# Mutations at a nanobody interface with an ArsR-type helix-turn-helix protein

The starting design is a 124-residue nanobody (VHH) that sits mainly through its CDR2 loop on an HTH arsR-type domain-containing protein from an unclassified Chitinophaga. All structures and changes in binding described here are computed, not measured.

Target sequence: MRQPDPFQAIADPGRREILFLLSKEKLSMNALAENFDISRPAVSKHVKILYEAGLIMITEQGRERYCELSAGI

Starting nanobody: QVQLVESGGGLVQAGDSLRLACAASGITSSTYAMGWFRQAPGKEREYIARISPSGLLTYYADSVKGRYTISRDNAKNTAYLQMNSLKPEDTANYYCAAARIYRRLDSEESVDYWGQGTQVTVSS

In silico complex, binder last:
Amino acid sequence: MRQPDPFQAIADPGRREILFLLSKEKLSMNALAENFDISRPAVSKHVKILYEAGLIMITEQGRERYCELSAGI
Amino acid sequence: QVQLVESGGGLVQAGDSLRLACAASGITSSTYAMGWFRQAPGKEREYIARISPSGLLTYYADSVKGRYTISRDNAKNTAYLQMNSLKPEDTANYYCAAARIYRRLDSEESVDYWGQGTQVTVSS
Repeated sequence: MRQPDPFQAIADPGRREILFLLSKEKLSMNALAENFDISRPAVSKHVKILYEAGLIMITEQGRERYCELSAGI
Repeated sequence: QVQLVESGGGLVQAGDSLRLACAASGITSSTYAMGWFRQAPGKEREYIARISPSGLLTYYADSVKGRYTISRDNAKNTAYLQMNSLKPEDTANYYCAAARIYRRLDSEESVDYWGQGTQVTVSS
């Protein structure tokens, strides 16, 4: 399966804003979405694009899914 | 203690430019959206511009679109409002505002912190 080009993944200013927020702290999907007045599915779509490009990691902690920047980038 | 301190206001003539600055202290400004409101004599305070925590997303009210530019320098904890082609109707007290939620910073109720304001007077 082809991984998205990291440059394409960050072309969207909203996705760059997501990365900026995650550079300050790891955030659950719900907490991340609080910073955008768009639907939770729309935020989830952006997160999926960043994840598939290898720019973020997603970990499960209890019933929450947390996003954070990938190590080594 | 959070403080927002505006500077750069003054008296100018129609057609002139003016740059306002808002220095933030007591917060890490890069975790807040920042914006500007203004209040003309006898009118309610109106939203005019906002900028996201990273500085990448900006929005402007129609009354200033194309004439004003908002920016920020997170290393200095400072936001700026460049105002060009000023008109007498731009005369107002200009307030810096900060909020955690960028998309809701167009409402007074969503503002977490206010500055004291700086007066801009544009003569004809």

Numbering is sequential along each chain and follows no antibody scheme. CDR2 lies along a target helix, where binder Ser52 and Ser54 hydrogen-bond to target Glu17, and binder Pro53, Leu56 and Leu57 cover a stretch from target Pro13 to Leu21. Ser30 of CDR1 rests on target Phe20, while Arg103 and Arg104 of CDR3 reach Asp37 in a target loop.

Each mutant is made from, and compared with, the reference, meaning the best design up to that point. Mutated residues always belong to the binder.

## 1. P53Y/S54D/Y102W

Pro53 rests against target Phe20 and Leu21, Ser54 contacts target Glu17 and Phe20, and Tyr102 grazes target Asn35. The mutant is a poorer predicted binder and has no reliable placement on the target. Tyrosine may crowd the proline's site, and Asp54 may repel target Glu17.

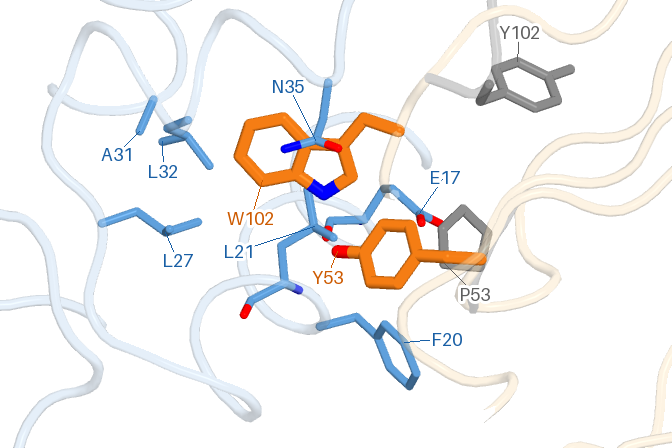
Y102W and P53Y overlaid on the reference pose near target Phe20, Leu21 and Asn35, with old side chains in gray, new ones in orange and target residues in blue. Each close-up shows one of several predicted models, with close polar atoms joined by dashes; some don't hold up in repeat predictions, and the text doesn't count them.

## 2. S30F/L56P

Ser30 touches target Phe20, and Leu56 lies against target Arg16. Together these mutations give a poorer predicted binder whose position is uncertain. Phenylalanine may be too large at 30, or Pro56 may distort CDR2 while removing a backbone hydrogen-bond donor.

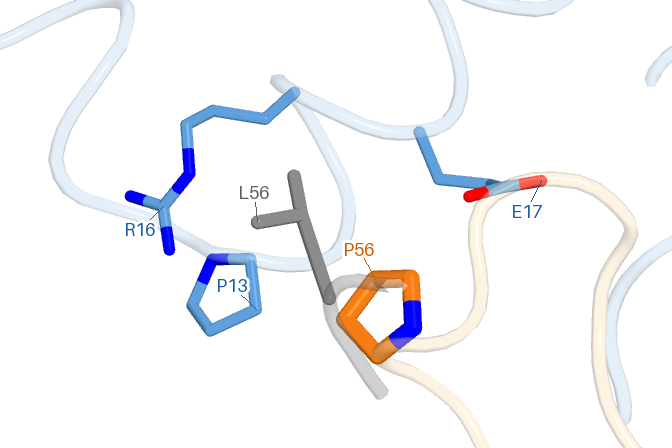
L56P beside target Pro13, Arg16 and Glu17.

## 3. T31Y/S52P/I101V

Thr31 and Ile101 only brush target Lys24 and Glu34, respectively, whereas Ser52 hydrogen-bonds to target Glu17. The result is a poorer predicted binder. No dependable pose emerges, so contacts cannot show which mutation is responsible.

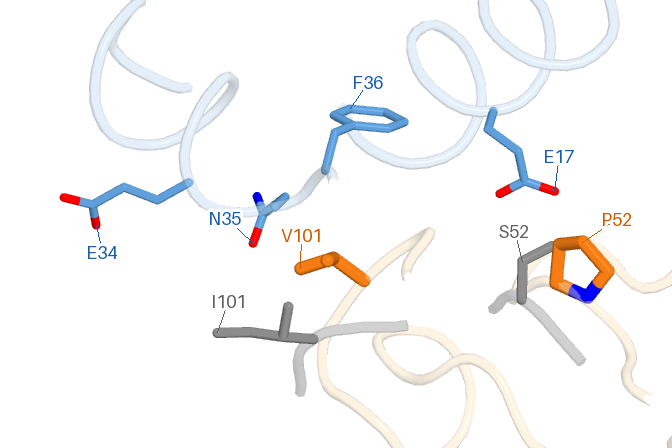
I101V and S52P with target Glu17, Glu34 and Asn35.

## 4. S52N/S54G

Both serines hydrogen-bond to target Glu17, and Ser54 also touches target Phe20. This pair makes a poorer predicted binder with no settled pose. Losing both hydroxyls at once may be costly, or the longer asparagine may fit badly.

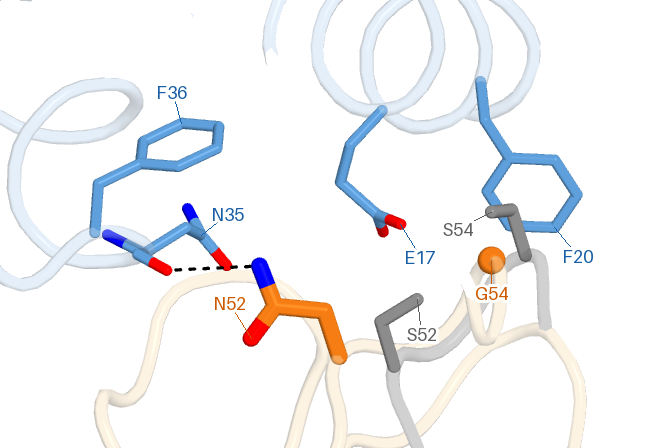
S54G and S52N near target Glu17 and Phe20.

## 5. T31Y/S52P/L56F

Thr31 lies at the edge of target Lys24, Ser52 bonds to target Glu17, and Leu56 meets target Arg16. The mutant is a poorer predicted binder, and its docking is unresolved. It shares T31Y/S52P with mutant 3, suggesting that the pair suits the starting background poorly.

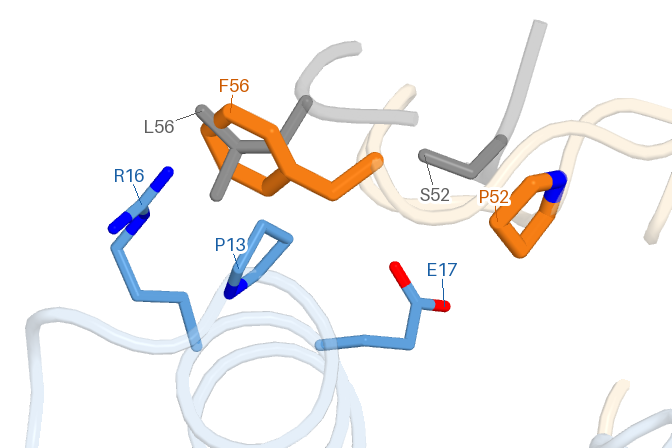
L56F and S52P alongside target Pro13, Arg16 and Glu17.

## 6. S54G/L56F/I101V

Ser54 touches target Phe20 and binds target Glu17 through both backbone and side chain. Leu56 contacts target Arg16, and Ile101 skims target Glu34. The combination is a better predicted binder and becomes the reference.

Gly54 keeps the backbone hydrogen bond to target Glu17. Phe56 spreads over target Pro13, Arg16 and Glu17 and adds another backbone bond to that glutamate, while Val101 remains peripheral. Glycine may let the loop turn more closely around the carboxylate as the flat ring covers more of the helix. S54G and L56F each appeared in a poorer mutant, so their effects seem to depend on the accompanying changes.

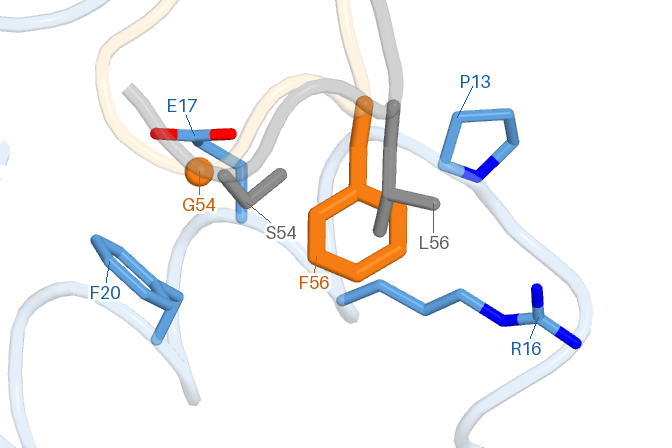
L56F and S54G against target Pro13, Arg16, Glu17 and Phe20.

## 7. F56I/V101T

Phe56 covers target Pro13, Arg16 and Glu17, and Val101 lightly touches target Glu34 and Asn35. Replacing them yields a much poorer predicted binder.

Ile56 retains target Pro13 and Arg16 but loses Glu17, including the backbone bond. CDR3 actually gains contacts: Thr101 settles against target Glu34 and Asn35, Arg100 pairs with target Glu25, and Arg103 forms a backbone bond with target Glu34. These gains apparently cannot offset the weaker hold on Glu17, although a cost from Thr101 itself is not excluded.

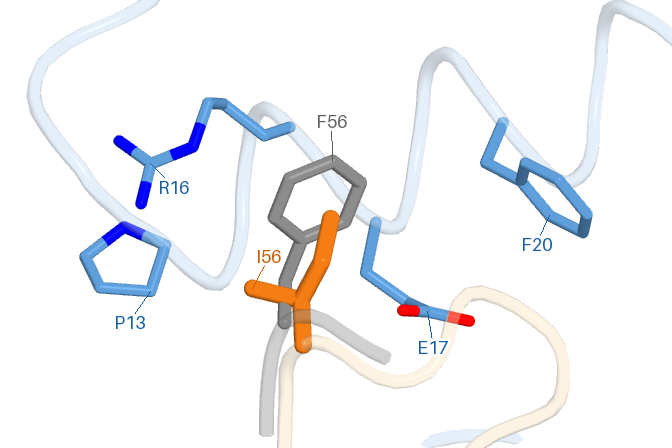
F56I with target Pro13, Arg16 and Glu17.

## 8. T31Y/S52P

In the current reference, Thr31 has no consistent target contact, and Ser52 both touches and hydrogen-bonds to target Glu17. The mutant is a better predicted binder, and both mutations are carried forward.

Tyr31 reaches target Lys24, whose long aliphatic stem suits an aromatic ring. Pro52 gives up the hydrogen bond but stays against target Glu17. Elsewhere, binder Leu57 gains target Gly14, and binder Arg100 forms a salt bridge with target Glu25. Mutants 3 and 5 carried the same pair but retained Ser54, so Pro52 may need a flexible glycine two residues along.

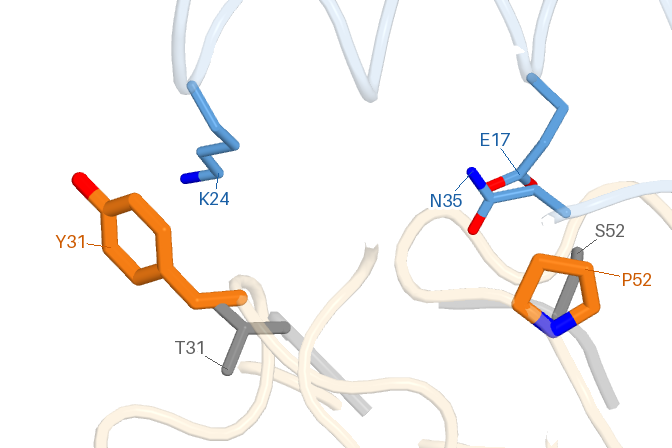
S52P and T31Y near target Glu17, Lys24 and Asn35.

## 9. Y31T/G54S/F56D

Tyr31 leans on target Lys24, Gly54 and Phe56 make backbone bonds to target Glu17, and the Phe56 ring also covers target Pro13 and Arg16. This is a far poorer predicted binder, with no trustworthy pose. It removes two aromatic contacts and probably puts a negative charge beside target Glu17.

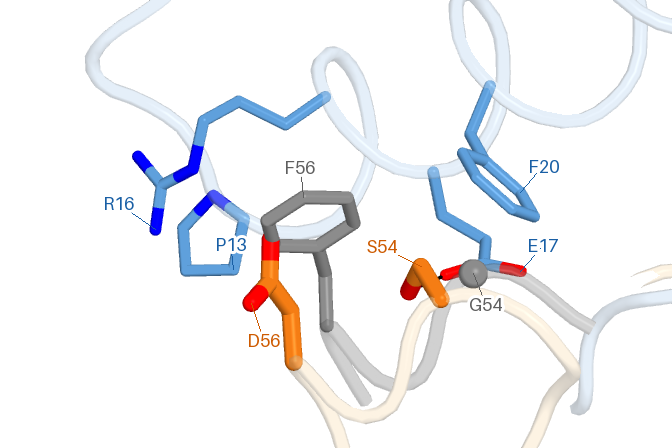
F56D and G54S with target Pro13, Arg16 and Glu17.

## 10. P53W/R104W

Pro53 sits on target Phe20 and Leu21. Arg104 touches target Glu34, hydrogen-bonds to the backbone of target Phe36 and forms a salt bridge with target Asp37. The two tryptophans make a much poorer predicted binder that cannot be placed with confidence. Trp104 cannot supply the charge pairing, and Trp53 is probably too bulky for the proline's niche.

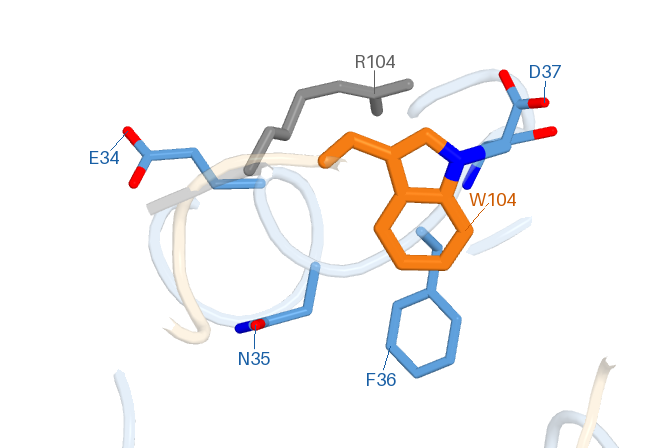
R104W beside target Glu34, Phe36 and Asp37.

## 11. G54S/F56D

Gly54 and Phe56 hold target Glu17 through their backbones, with the ring extending over target Pro13 and Arg16. The mutant is a far poorer predicted binder, again without a defined pose. Tyr31 is intact here, unlike in mutant 9, so the CDR2 pair alone is enough to cause the loss. Any attraction between Asp56 and target Arg16 evidently fails to compensate.

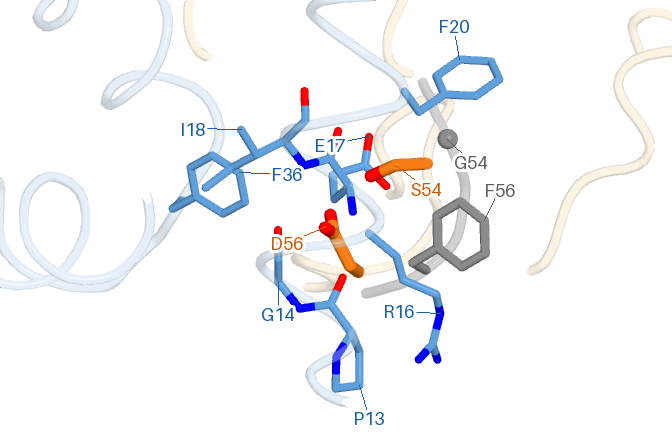
F56D and G54S superposed on the reference pose, near target Pro13, Arg16, Glu17 and Phe20.

## 12. R50N/Y59D

Arg50 forms a salt bridge with target Asp37, and Tyr59 lies against the same residue. Changing both produces a much poorer predicted binder.

Neither new residue keeps a steady target contact. Binder Ser30 also loses target Phe20, and binder Arg100 loses target Glu25. Removing a positive charge and adding a negative one near target Asp37 probably loosens the wider interface.

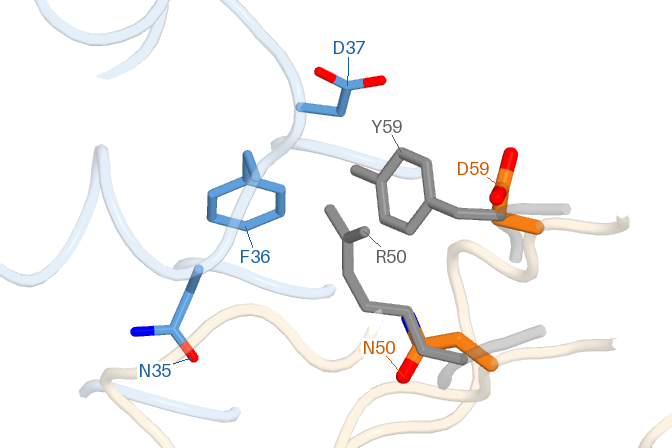
Y59D and R50N near target Phe36 and Asp37.

## 13. F56W/L57I/Y102D

Phe56 spans target Pro13, Arg16 and Glu17, and Leu57 touches target Pro13, Gly14 and Phe36. Tyr102 hydrogen-bonds to target Glu25 and rests on target Leu27 and Ala31. The mutant is a better predicted binder and takes over as the reference.

Trp56 preserves the phenylalanine's contacts with a larger ring, and Ile57 trades target Gly14 for Glu17. Asp102 only grazes target Ala31 and Glu34, but binder Val101 now reaches target Leu27. Binder Pro52 also gains target Asn35, and binder Tyr59 bonds to the backbone of target Asp37. Removing the bulky Tyr102 may let the loops seat more closely, though no mutation is tested alone.

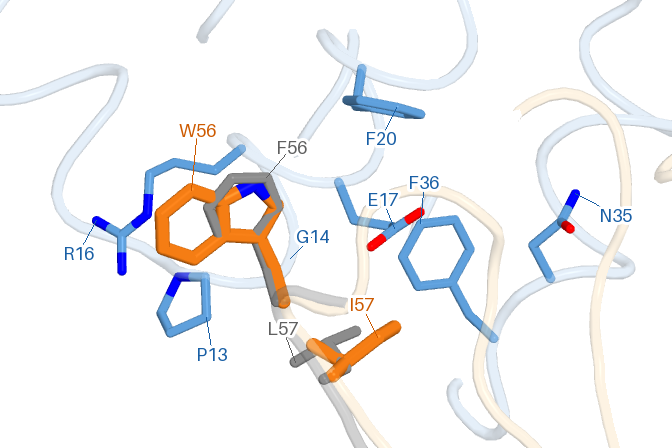
F56W and L57I against target Pro13, Arg16, Glu17 and Phe36.

## 14. S30A/Y59L/V101L

Ser30 touches target Phe20 and hydrogen-bonds to target Lys24. Tyr59 contacts target Phe36 and Asp37, bonding to the latter's backbone. Val101 meets target Leu21 and Leu27 and makes a backbone bond to target Asn35. As a predicted binder the mutant is about equal to the reference, which is retained.

Ala30 and Leu59 keep their packing but lose the hydrogen bonds. Leu101 exchanges target Leu21 for Lys24 and Glu25. Binder Arg50 gains a bond to the target Phe36 backbone, binder Arg104 swaps its bond to target Glu34 for a packing contact, and binder Asp106 comes near the like-charged target Asp37. Gains and losses appear to cancel.

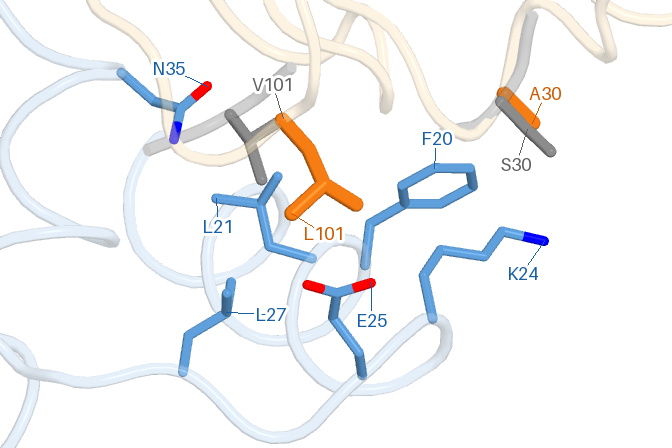
V101L and S30A with target Phe20, Leu21, Lys24 and Leu27.

## 15. P52K/W56K/Y59M

Pro52 touches target Glu17 and Asn35, Trp56 covers target Pro13, Arg16 and Glu17, and Tyr59 meets target Phe36 and Asp37. A far poorer predicted binder results, with no credible pose. Although lysines could attract target Glu17, they probably cannot replace the rings' close fit, and Lys56 may repel target Arg16.

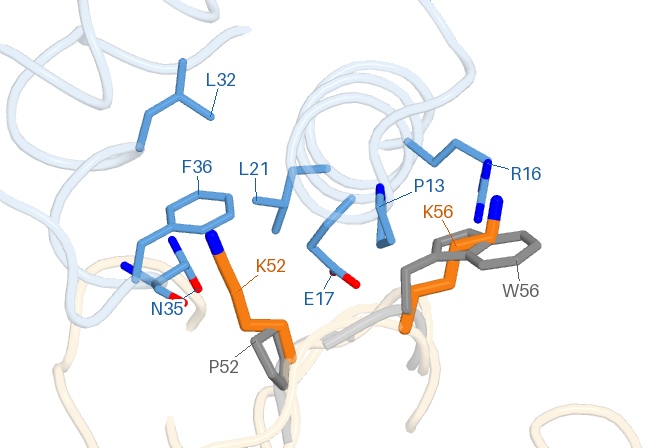
P52K and W56K laid onto the reference pose, near target Arg16, Glu17 and Asn35.

## 16. P53A/G54S

Pro53 contacts target Phe20 and Leu21, and the Gly54 backbone bonds to target Glu17. These small changes give a much poorer predicted binder of uncertain placement. Every mutant combining Pro52 with Ser54 has lost its pose, which points to loop geometry, although Ala53 also offers less hydrophobic surface.

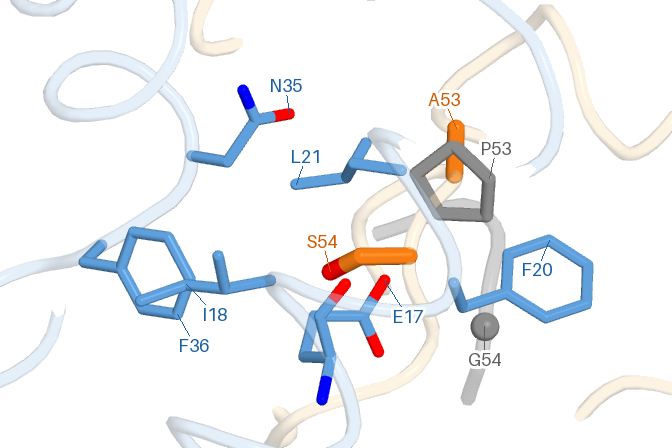
P53A and G54S overlaid on the reference pose, near target Glu17, Phe20 and Leu21.

## 17. S30D/R50P/P53D

Ser30 contacts target Phe20 and Lys24, Arg50 pairs with target Asp37, and Pro53 lies on target Phe20 and Leu21. The mutant is a far poorer predicted binder and finds no reliable pose. Likely causes are carboxylates facing a hydrophobic patch, the missing salt bridge and a proline disturbing the strand that leads into CDR2.

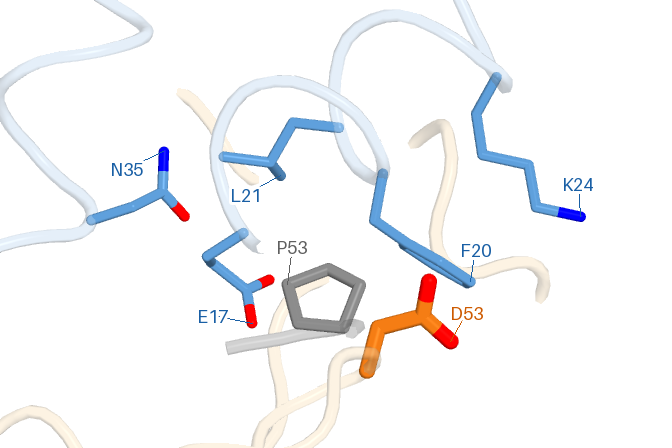
P53D placed on the reference pose, with target Glu17, Phe20 and Leu21.

## 18. Y31T/V101D

Tyr31 rests on target Lys24, while Val101 sits against target Leu21 and Leu27 and bonds through its backbone to target Asn35. The pair makes a much poorer predicted binder whose pose is unresolved. Burying aspartate against two leucines is probably costly, and threonine may fall short of the lysine.

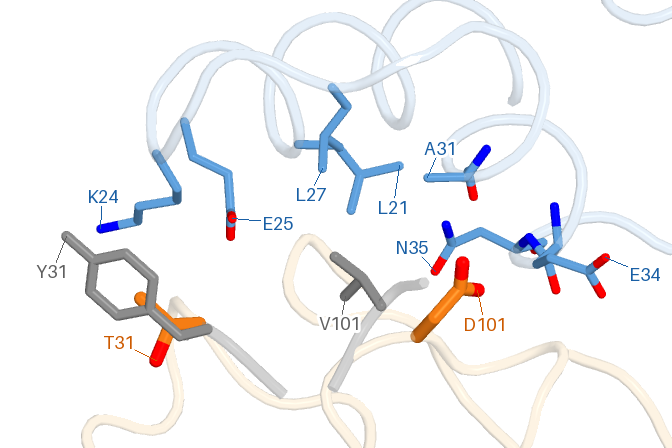
V101D and Y31T superposed on the reference pose, near target Leu21, Lys24 and Leu27.

## The best design and what the target favors

Mutant 13 is the best design overall, carrying T31Y/S52P/S54G/L56W/L57I/I101V/Y102D relative to the start. It is a far better predicted binder than the starting nanobody, and its interface is modelled with confidence.

Final nanobody: QVQLVESGGGLVQAGDSLRLACAASGITSSYYAMGWFRQAPGKEREYIARIPPGGWITYYADSVKGRYTISRDNAKNTAYLQMNSLKPEDTANYYCAAARVDRRLDSEESVDYWGQGTQVTVSS

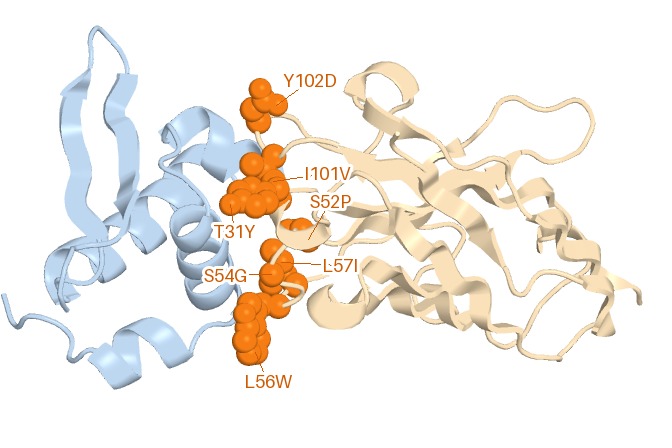
The final complex, with the target in pale blue, the binder in pale orange and side chains that differ from the start as orange spheres.

The predictions favor a CDR2 loop that holds target Glu17 through backbone hydrogen bonds from binder Gly54, Gly55 and Trp56. Pro52 is favored only alongside Gly54. Position 56 does best with a large aromatic ring over target Pro13 and Arg16, next to an aliphatic residue at 57. Compact hydrophobic side chains, binder Pro53 and Val101, suit the patch formed by target Phe20, Leu21 and Leu27.

Around this core, the predictions favor a small residue at binder position 30 and a tyrosine at 31 against target Lys24. They also favor arginines at 50 and 104 for target Asp37, and at 100 for target Glu25. Position 59 accepts tyrosine or leucine against target Phe36.

The changes to avoid are replacing Pro53, pairing Ser54 with Pro52, putting a charge at 56, removing the arginines that face target Asp37, and placing aspartate against that residue or the hydrophobic patch. Because every mutant combines several mutations, these preferences are inferences about positions acting together.